# Mutating an antibody Fv against ribosomal protein bS6

The target, small ribosomal subunit protein bS6 from the FCB group: MRTYETVLIWNSSLSEAELKAETGKVQQIVTDGDAELLGLDDWGRRQLAYPISKENEGVYHIVHWKGKTSVKDAIDKMLRINENCLRHLTLRQDRNTRMGSSNKPQAAQAGE

The starting antibody Fv: VH: QVQLQESGPGLVAPSQSLSITCTVSGFEDDSYEDNWVRQPPGKGLEWLGMIADDGSTYYNSALKSRLSISKDNSKSQVFLKMNSLHTDDTARYYCARGDVTIWIYWGQGTTLTVSS VL: DIVLTQSPASLSASVGETVTITCRASGNIDGFLAWYQQKQGKSPQLLVYSAKNLLDGVPSRFSGSGSGTQYSLKINSLQPEDFGSYYCQHYYDVPFTFGGGTKLEIK

Predicted starting complex, target first:
Amino acid sequence: MRTYETVLIWNSSLSEAELKAETGKVQQIVTDGDAELLGLDDWGRRQLAYPISKENEGVYHIVHWKGKTSVKDAIDKMLRINENCLRHLTLRQDRNTRMGSSNKPQAAQAGE
Amino acid sequence: QVQLQESGPGLVAPSQSLSITCTVSGFEDDSYEDNWVRQPPGKGLEWLGMIADDGSTYYNSALKSRLSISKDNSKSQVFLKMNSLHTDDTARYYCARGDVTIWIYWGQGTTLTVSS
Amino acid sequence: DIVLTQSPASLSASVGETVTITCRASGNIDGFLAWYQQKQGKSPQLLVYSAKNLLDGVPSRFSGSGSGTQYSLKINSLQPEDFGSYYCQHYYDVPFTFGGGTKLEIK
């Protein structure tokens, strides 16, 4: 069992309900995979460092979870074919890193 | 297991061109960004440019006129070309691969010496 | 282009000391900042991304902090393996740029 974070960049044209549904698919894979969902950081709508699929903005969600590599593989497989996902990256997290809601990046503050 | 390996000519005369290849292995067909970074002897890191998964390229502003980055996905290779070499271009050249602009994977680097 | 000013350029410290390296950006980078460690003759290795997040395998004595234009890397209780060069790098907007580096040497 390992701690992971999944960085998600969603298409900025999605509504709040659609964004919640898309990230909910990732959370569902975690809960279905006998894994522990630890939290979600909403960094909000941000300008991208360069255009992706002609989009200049994206919505950043960070899912924190603990589980096996099979869950990581399932998440990556689903996101690879998801047209609303501009980018995704799952990283194994050091236990001492503090990624809760209190550690939001400054751009996420601006979007709140 | 992900691996990146740079290969290049080692020694080149001034005014000529550099061509360096980054061979990438152990990846699935995921979206990636490939970056080139150089480091002159005893000096710091300098970003040269990037090629995104859709083929778009972005370059260091000071070097843009001399740089070209391309890739061949069928061979899992990324290419750096630099024209009009000067002795100041002597450096170790690295490729680095990332996603979400986070660069996790680096090659070992290859040394280029530009000397008459 | 965003310029990163890293200080100090060099630093001598003893094992067990705590050191702080700073990185100042010429414009807001919204926490899109990475820290790299580079040992002599080796490739850079990512330590910290998003200003504060340690990559897996990085010892907890490392910590990143900062926001806006001001960022720091702190190393508590230095170990012999921590000596080397450290670079900050932003990825807020292209072109991506590095700080000038900090050589951390054993006293």

The site lies largely on the target's strands, where hydrophobic Val7, Ile9, Trp43, Leu89 and Leu91 sit among charged Glu5, Arg46, Arg87 and Arg92. A target loop adds Ala49 and Tyr50, and a helix adds Arg80. Antibody residues are marked VH or VL and numbered sequentially along each chain; unmarked partners belong to the target.

The structures and binding effects below are a model's predictions, not measurements. Each mutant is compared with the template, the best design so far.

## VL Tyr49 to Phe

Framework residue VL Tyr49 hydrogen-bonds to Glu5 and lies against both Glu5 and Leu91. Should it become Phe, recognition of the target is predicted to deteriorate sharply. The mutant cannot be placed reliably, so its contacts are unknown. Removing the hydroxyl while offering nothing in return may be the problem.

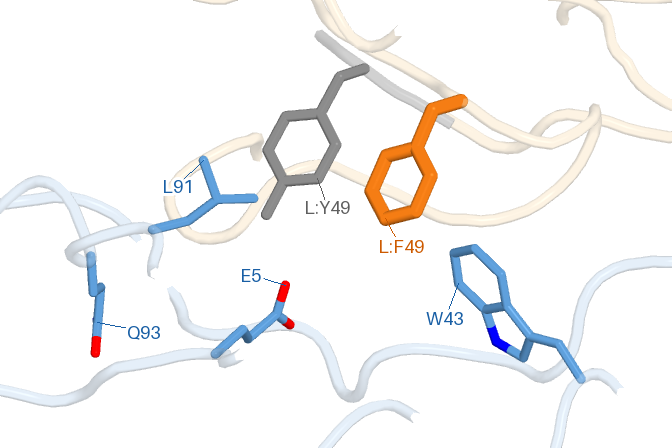
VL Tyr49 to Phe near Glu5, Trp43, Leu91 and Gln93, with the old side chain gray, the new one orange and target residues blue. Dashes in these pictures mark polar contacts in a single prediction; the text follows the consensus of the predictions, so the two can differ.

## VL Asn53 to Arg

VL Asn53, in CDR-L2, only grazes Glu5. With Arg here, binding rises, per the model, and the mutant becomes the template. Arg53 rests against Glu5 and forms a salt bridge with it, while VH Ile104 loses Leu91. A longer, positive side chain plausibly suits this acidic spot better than Asn does.

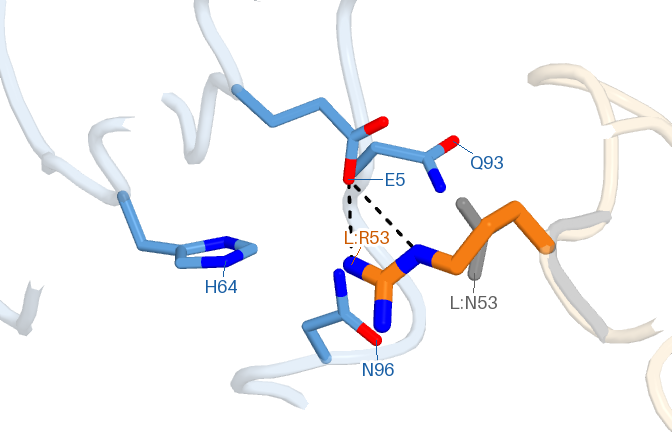
VL Asn53 to Arg, with target Glu5, His64, Gln93 and Asn96.

## VH Ala52 to Pro

VH Ala52, in CDR-H2, sits against Tyr50. Against the template, Pro likely ties on binding and is not adopted. It touches the same ring, suggesting that either compact side chain serves. Elsewhere, VH Tyr58 reaches Pro51, and VH Asp99 trades contact with Leu89 for a salt bridge to Arg87.

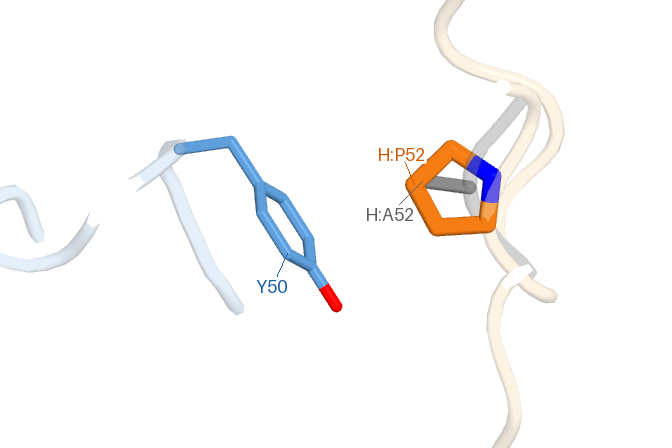
VH Ala52 to Pro, with target Tyr50.

## VL Phe32 to Trp

VL Phe32, in CDR-L1, nestles against Arg46 and Tyr60. According to the model, Trp decreases binding, so Phe stays. The larger ring keeps both partners and adds Trp43, but the Fv moves and VH Thr101 loses Tyr50. Extra bulk here may disturb the fit elsewhere.

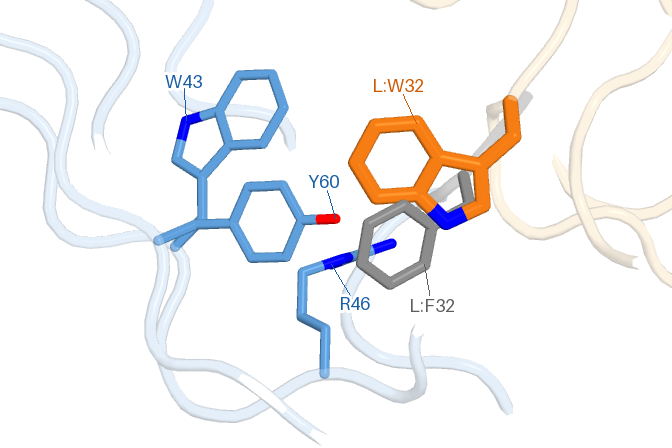
VL Phe32 to Trp, with target Trp43, Arg46 and Tyr60.

## VH Asp29 to Tyr

In the template, VH Asp29 of CDR-H1 forms a salt bridge with Arg80. Mutation to Tyr is predicted to render the Fv a more potent binder, and it is carried forward. Tyr29 itself finds no lasting partner. The Fv repositions, with VH Asp30 meeting Arg80 and VH Asp99 pairing with Arg87, so the benefit is probably indirect.

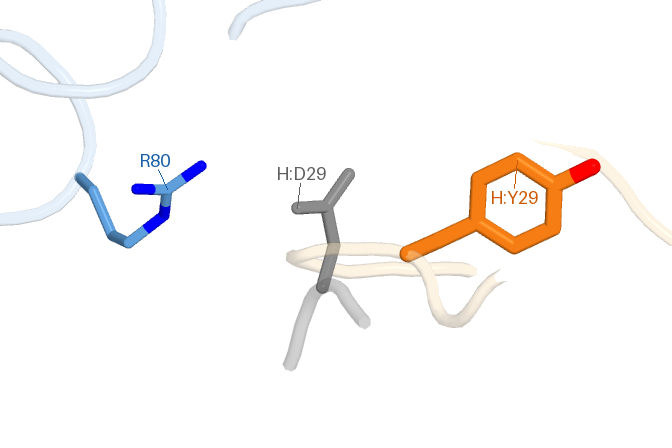
VH Asp29 to Tyr, with target Arg80.

## VH Glu33 to Tyr

VH Glu33, in CDR-H1, lies against Tyr50 and hydrogen-bonds to it. The Tyr mutant shows much poorer predicted binding and is dropped. No trustworthy arrangement of the complex emerges. Losing the carboxylate, crowding Tyr50 with another ring, or both could be responsible.

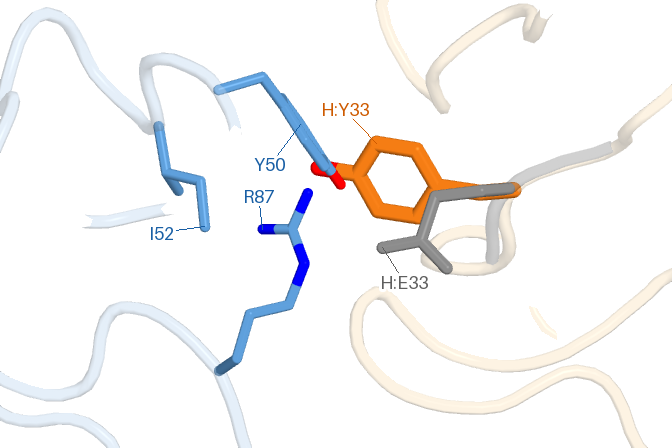
VH Glu33 to Tyr, with target Tyr50, Ile52 and Arg87.

## VL Asp93 to Ala

VL Asp93, in CDR-L3, brushes Gln47 and Ala49. Should it become Ala, recognition is expected to continue essentially unaltered, so the template stands. The Fv shifts, but Ala makes the same marginal contacts. The charge apparently contributes little.

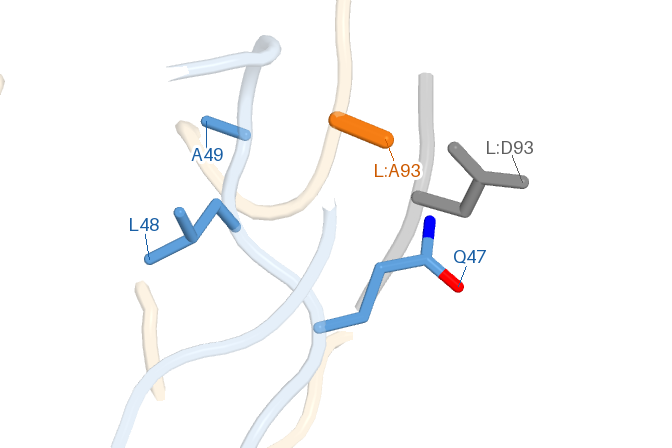
VL Asp93 to Ala, with target Gln47, Leu48 and Ala49.

## VH Ala52 to Pro, VH Val100 to Ile, VL Gly31 to Ile and VL Asp93 to Ala

VH Ala52 touches Tyr50, VH Val100 in CDR-H3 touches Leu89, VL Gly31 in CDR-L1 has no steady partner, and VL Asp93 skims Gln47 and Ala49. With all four mutated, modelled binding rises, and this becomes the template.

VH Ile100 spans Val7, Ile9, Arg87 and Leu89, while VL Ile31 reaches Trp43. VH Pro52 and VL Ala93 keep their predecessors' contacts. VH Asp30 gains a hydrogen bond to His88, and VL Asp30 loses its backbone bond to Arg46. Since Pro52 and Ala93 are neutral alone, better hydrophobic coverage by the isoleucines is an attractive explanation, but neither is tested separately.

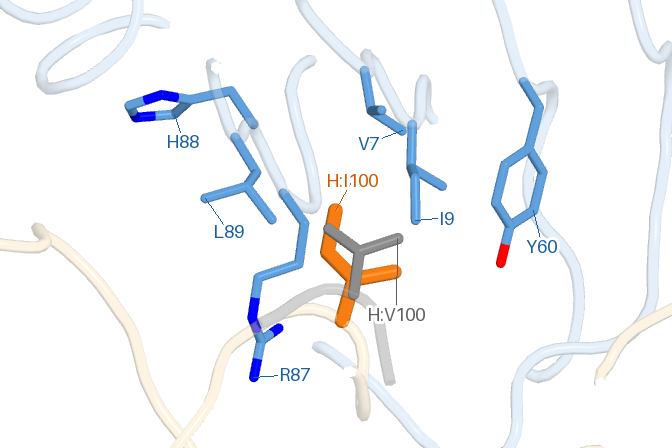
VH Val100 to Ile, with target Val7, Ile9, Arg87 and Leu89.

## VL Tyr92 to His

VL Tyr92, in CDR-L3, lies along Gln47 and hydrogen-bonds to it. His likely ties with the template on binding, and Tyr is retained. In the shifted complex, His keeps the contact without the hydrogen bond, suggesting that a ring is enough.

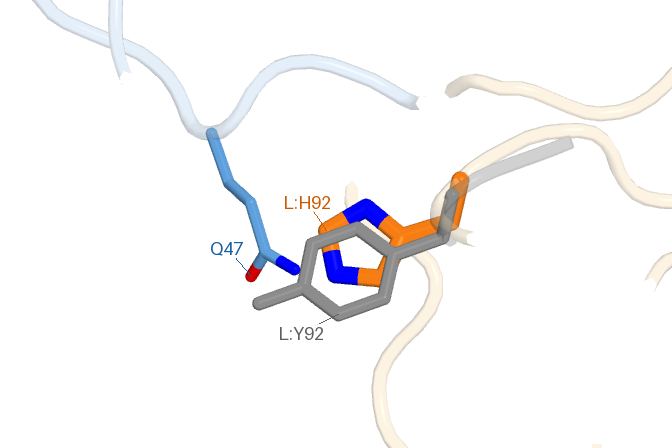
VL Tyr92 to His, with target Gln47.

## VH Ser31 to His

VH Ser31, in CDR-H1, touches Arg87. According to the model, His leaves binding about the same, and it is not kept. His also touches Arg87, but as the Fv moves, that arginine exchanges its salt bridges with VH Glu33 and VH Asp99 for one with VH Asp53. Neighbouring acids may be able to substitute for one another.

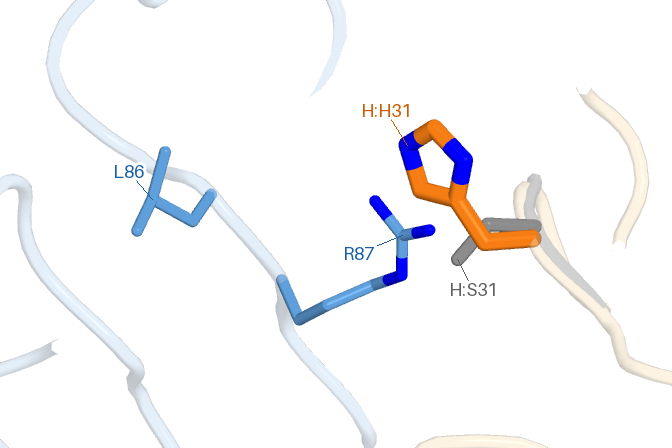
VH Ser31 to His, with target Leu86 and Arg87.

## VH Thr101 to Ser

VH Thr101, in CDR-H3, rests on Tyr50. Ser renders the Fv neither more nor less potent in predicted binding, so Thr remains. Ser only skims Ala49 and Tyr50. The Fv shifts, VH Glu33 loses its bridge to Arg87, and VL Asp56 nears the like-charged Asp94. These contacts do not explain the tie.

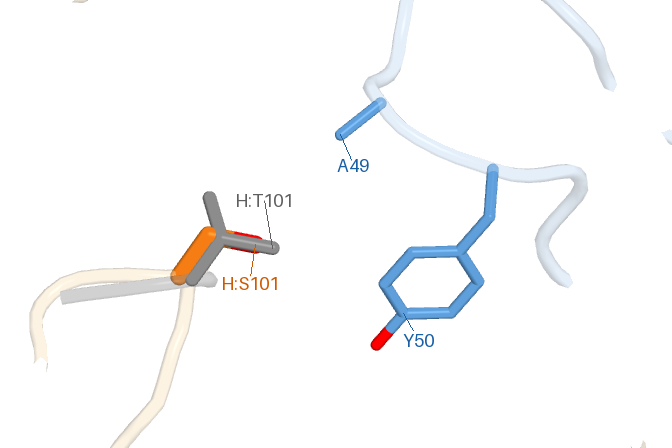
VH Thr101 to Ser, with target Ala49 and Tyr50.

## VH Pro52 to Tyr, VH Tyr105 to Asp, VL Tyr92 to Asn and VL Ala93 to Met

VH Pro52 touches Tyr50, and VH Tyr105 in CDR-H3 lies against Ala108, hydrogen-bonding to its backbone. VL Tyr92 bonds to Gln47, while VL Ala93 grazes Gln47 and Ala49. The combined mutant shows far poorer predicted binding and is discarded.

VH Tyr52 touches Tyr50 and Arg87, and VL Met93 meets Gln47. However, VH Asp105 has no stable partner, VL Asn92 makes only glancing contacts, and VH Ser31 leaves Arg87 as the Fv moves. Lost aromatic contacts or crowding at VH position 52 could contribute; no single mutation can be blamed.

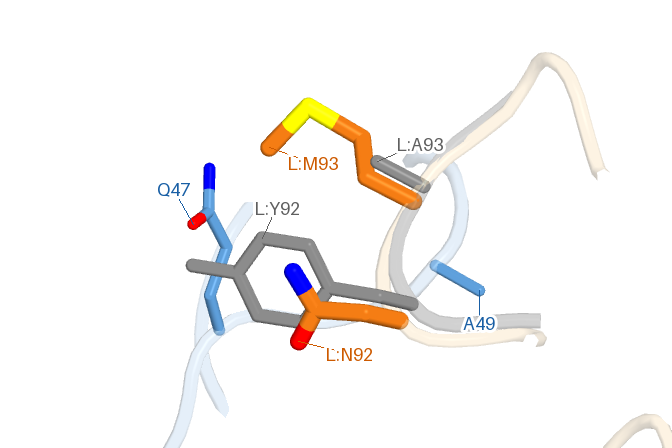
VL Tyr92 to Asn and VL Ala93 to Met, with target Gln47 and Ala49.

## VH Asp99 to Ala

VH Asp99, in CDR-H3, forms a salt bridge with Arg87 and touches Leu89. Should it become Ala, recognition is predicted to stay much as it is, and the template is unchanged. Ala keeps Leu89 in a shifted complex. The bridge seems dispensable, perhaps because VH Glu33 also pairs with Arg87.

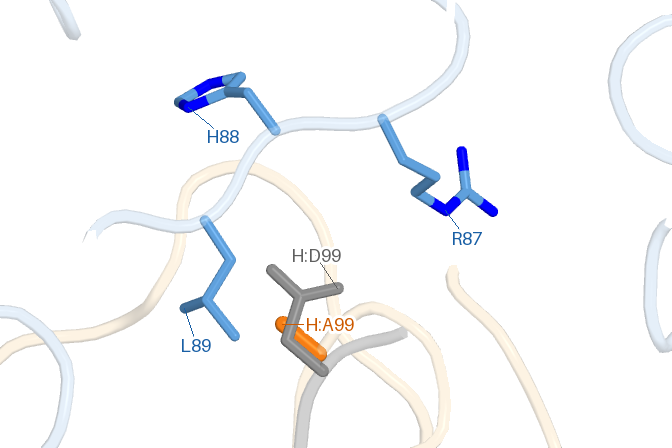
VH Asp99 to Ala, with target Arg87, His88 and Leu89.

## VL Asp30 to Ser, Ile31 to Leu, Leu55 to Pro and Tyr91 to Lys

VL Asp30 forms a salt bridge with Arg46, and VL Ile31 lies on Trp43. VL Leu55 has no regular partner, and VL Tyr91 just reaches Ala49. With these mutations together, binding drops steeply, per the model, and none is kept.

VL Ser30 makes a backbone hydrogen bond to Arg46, and VL Leu31 loses Trp43. VL Pro55 remains unengaged and VL Lys91 marginal. The Fv moves: CDR-H3 gains contacts with Ala49, Tyr50 and Tyr60, but VH Asp30 loses contacts with Arg80 and His88, and VH Glu33 no longer lies against Tyr50. The disruption spans both chains and cannot be traced to one mutation.

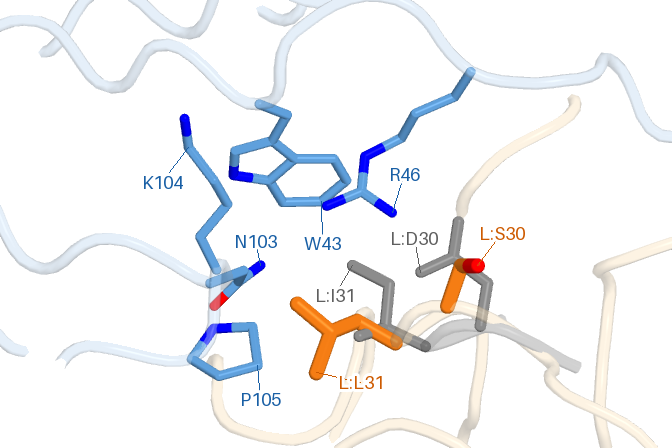
VL Ile31 to Leu and VL Asp30 to Ser, with target Trp43 and Arg46.

## VL Arg53 to Val

VL Arg53 now forms salt bridges with Glu5 and Asp41 and touches Trp43. Against the template, Val likely ties on binding, and Arg stays. Val merely brushes Glu5 and Gln93, and the shifted Fv also loses its bridges to Arg87. The contacts do not account for this tolerance. Although Arg outperforms Asn earlier, positive charge appears optional in this template.

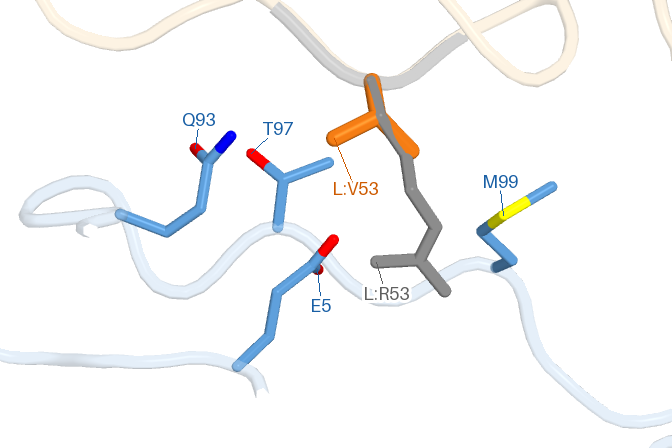
VL Arg53 to Val, with target Glu5 and Gln93.

## VL Tyr49 to Trp

VL Tyr49 now hydrogen-bonds to Glu5 and Gln93 and touches Leu91. According to the model, Trp leaves binding essentially unaffected, and it is not adopted. Trp loses those bonds but covers Val7, Trp43 and Leu91. The Fv shifts, separating VH Glu33 from Arg87 and bringing VL Asp56 near Asp94. Added hydrophobic contact may compensate in a way Phe cannot, though the two are tested on different templates.

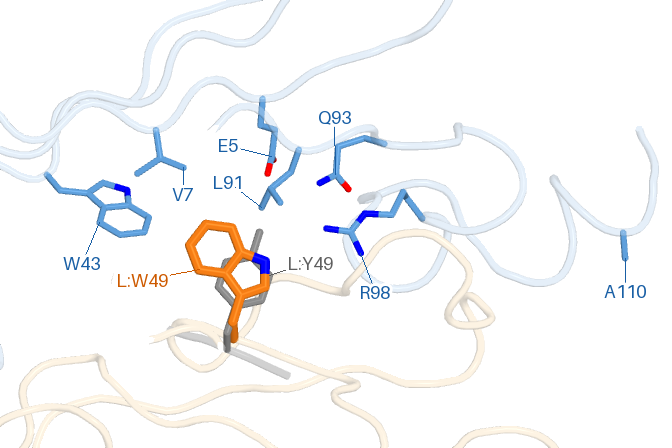
VL Tyr49 to Trp, with target Glu5, Val7, Trp43, Leu91 and Gln93.

## VL Tyr92 to Phe

VL Tyr92 offers Gln47 both its ring and a hydrogen bond. Phe is predicted to make the Fv no more or less potent, so Tyr stays. Despite some repositioning, Phe still lies against Gln47. As with His, the ring seems to matter more than the bond.

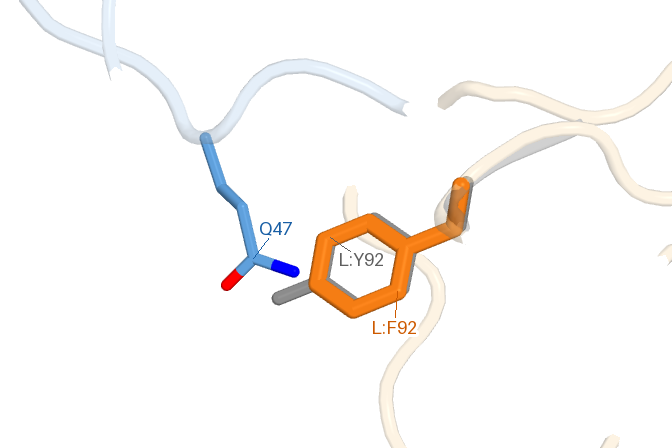
VL Tyr92 to Phe, with target Gln47.

## VL Leu55 to Met

VL Leu55, in CDR-L2, makes no persistent target contact. The Met mutant shows unchanged predicted binding and is not kept. Met is equally unengaged, which probably explains the tie, although VH Asp30 loosens from His88 and VH Glu33 loses its bridge to Arg87.

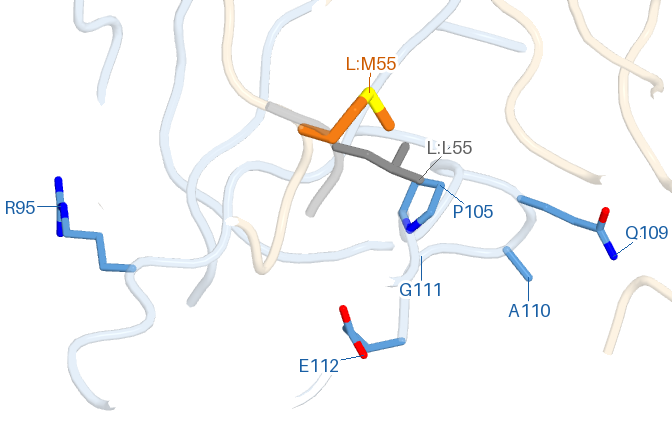
VL Leu55 to Met, with target Arg95, Pro105 and Gln109.

## The resulting design and its site

The best design carries VH Asp29 to Tyr, Ala52 to Pro and Val100 to Ile, with VL Gly31 to Ile, Asn53 to Arg and Asp93 to Ala. It is predicted to bind far better than the start, through a confidently modelled interface.

Its sequence: VH: QVQLQESGPGLVAPSQSLSITCTVSGFEYDSYEDNWVRQPPGKGLEWLGMIPDDGSTYYNSALKSRLSISKDNSKSQVFLKMNSLHTDDTARYYCARGDITIWIYWGQGTTLTVSS VL: DIVLTQSPASLSASVGETVTITCRASGNIDIFLAWYQQKQGKSPQLLVYSAKRLLDGVPSRFSGSGSGTQYSLKINSLQPEDFGSYYCQHYYAVPFTFGGGTKLEIK

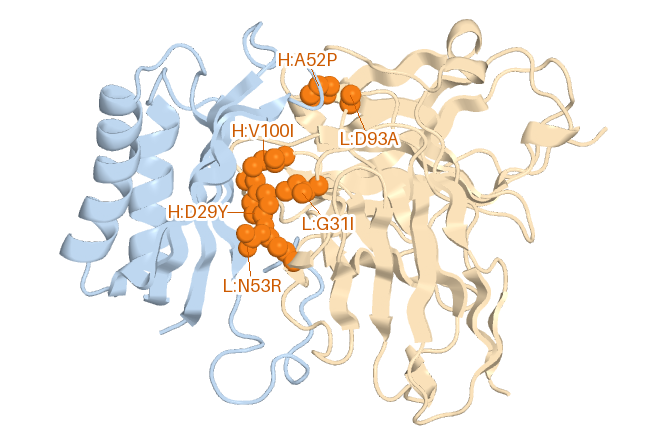
The final complex, with the target pale blue, the Fv pale orange and side chains that differ from the start as orange spheres.

The predictions favor hydrophobic cover for the target's strands: VH Ile100 over Val7, Ile9 and Leu89, and VL Ile31 on Trp43, a pair supported only as part of a combined mutant. They favor Phe at VL position 32 against Arg46 and Tyr60, and Tyr or Trp at VL position 49 beside Leu91. Target Tyr50 is best met by VH Glu33 and a compact residue at VH position 52, while Tyr, His or Phe at VL position 92 serves Gln47.

Around these contacts, VH Asp30, VL Asp30 and VL Asp56 pair with Arg80, Arg46 and Arg92, and VL Arg53 faces Glu5 and Asp41. Individual salt bridges can be expendable, as VH Ala99 and VL Val53 suggest, and Tyr is favored over Asp at VH position 29 even without a steady contact. The predictions argue against Phe at VL position 49, Trp at VL position 32, Tyr at VH position 33, and combinations that strip several established contacts at once.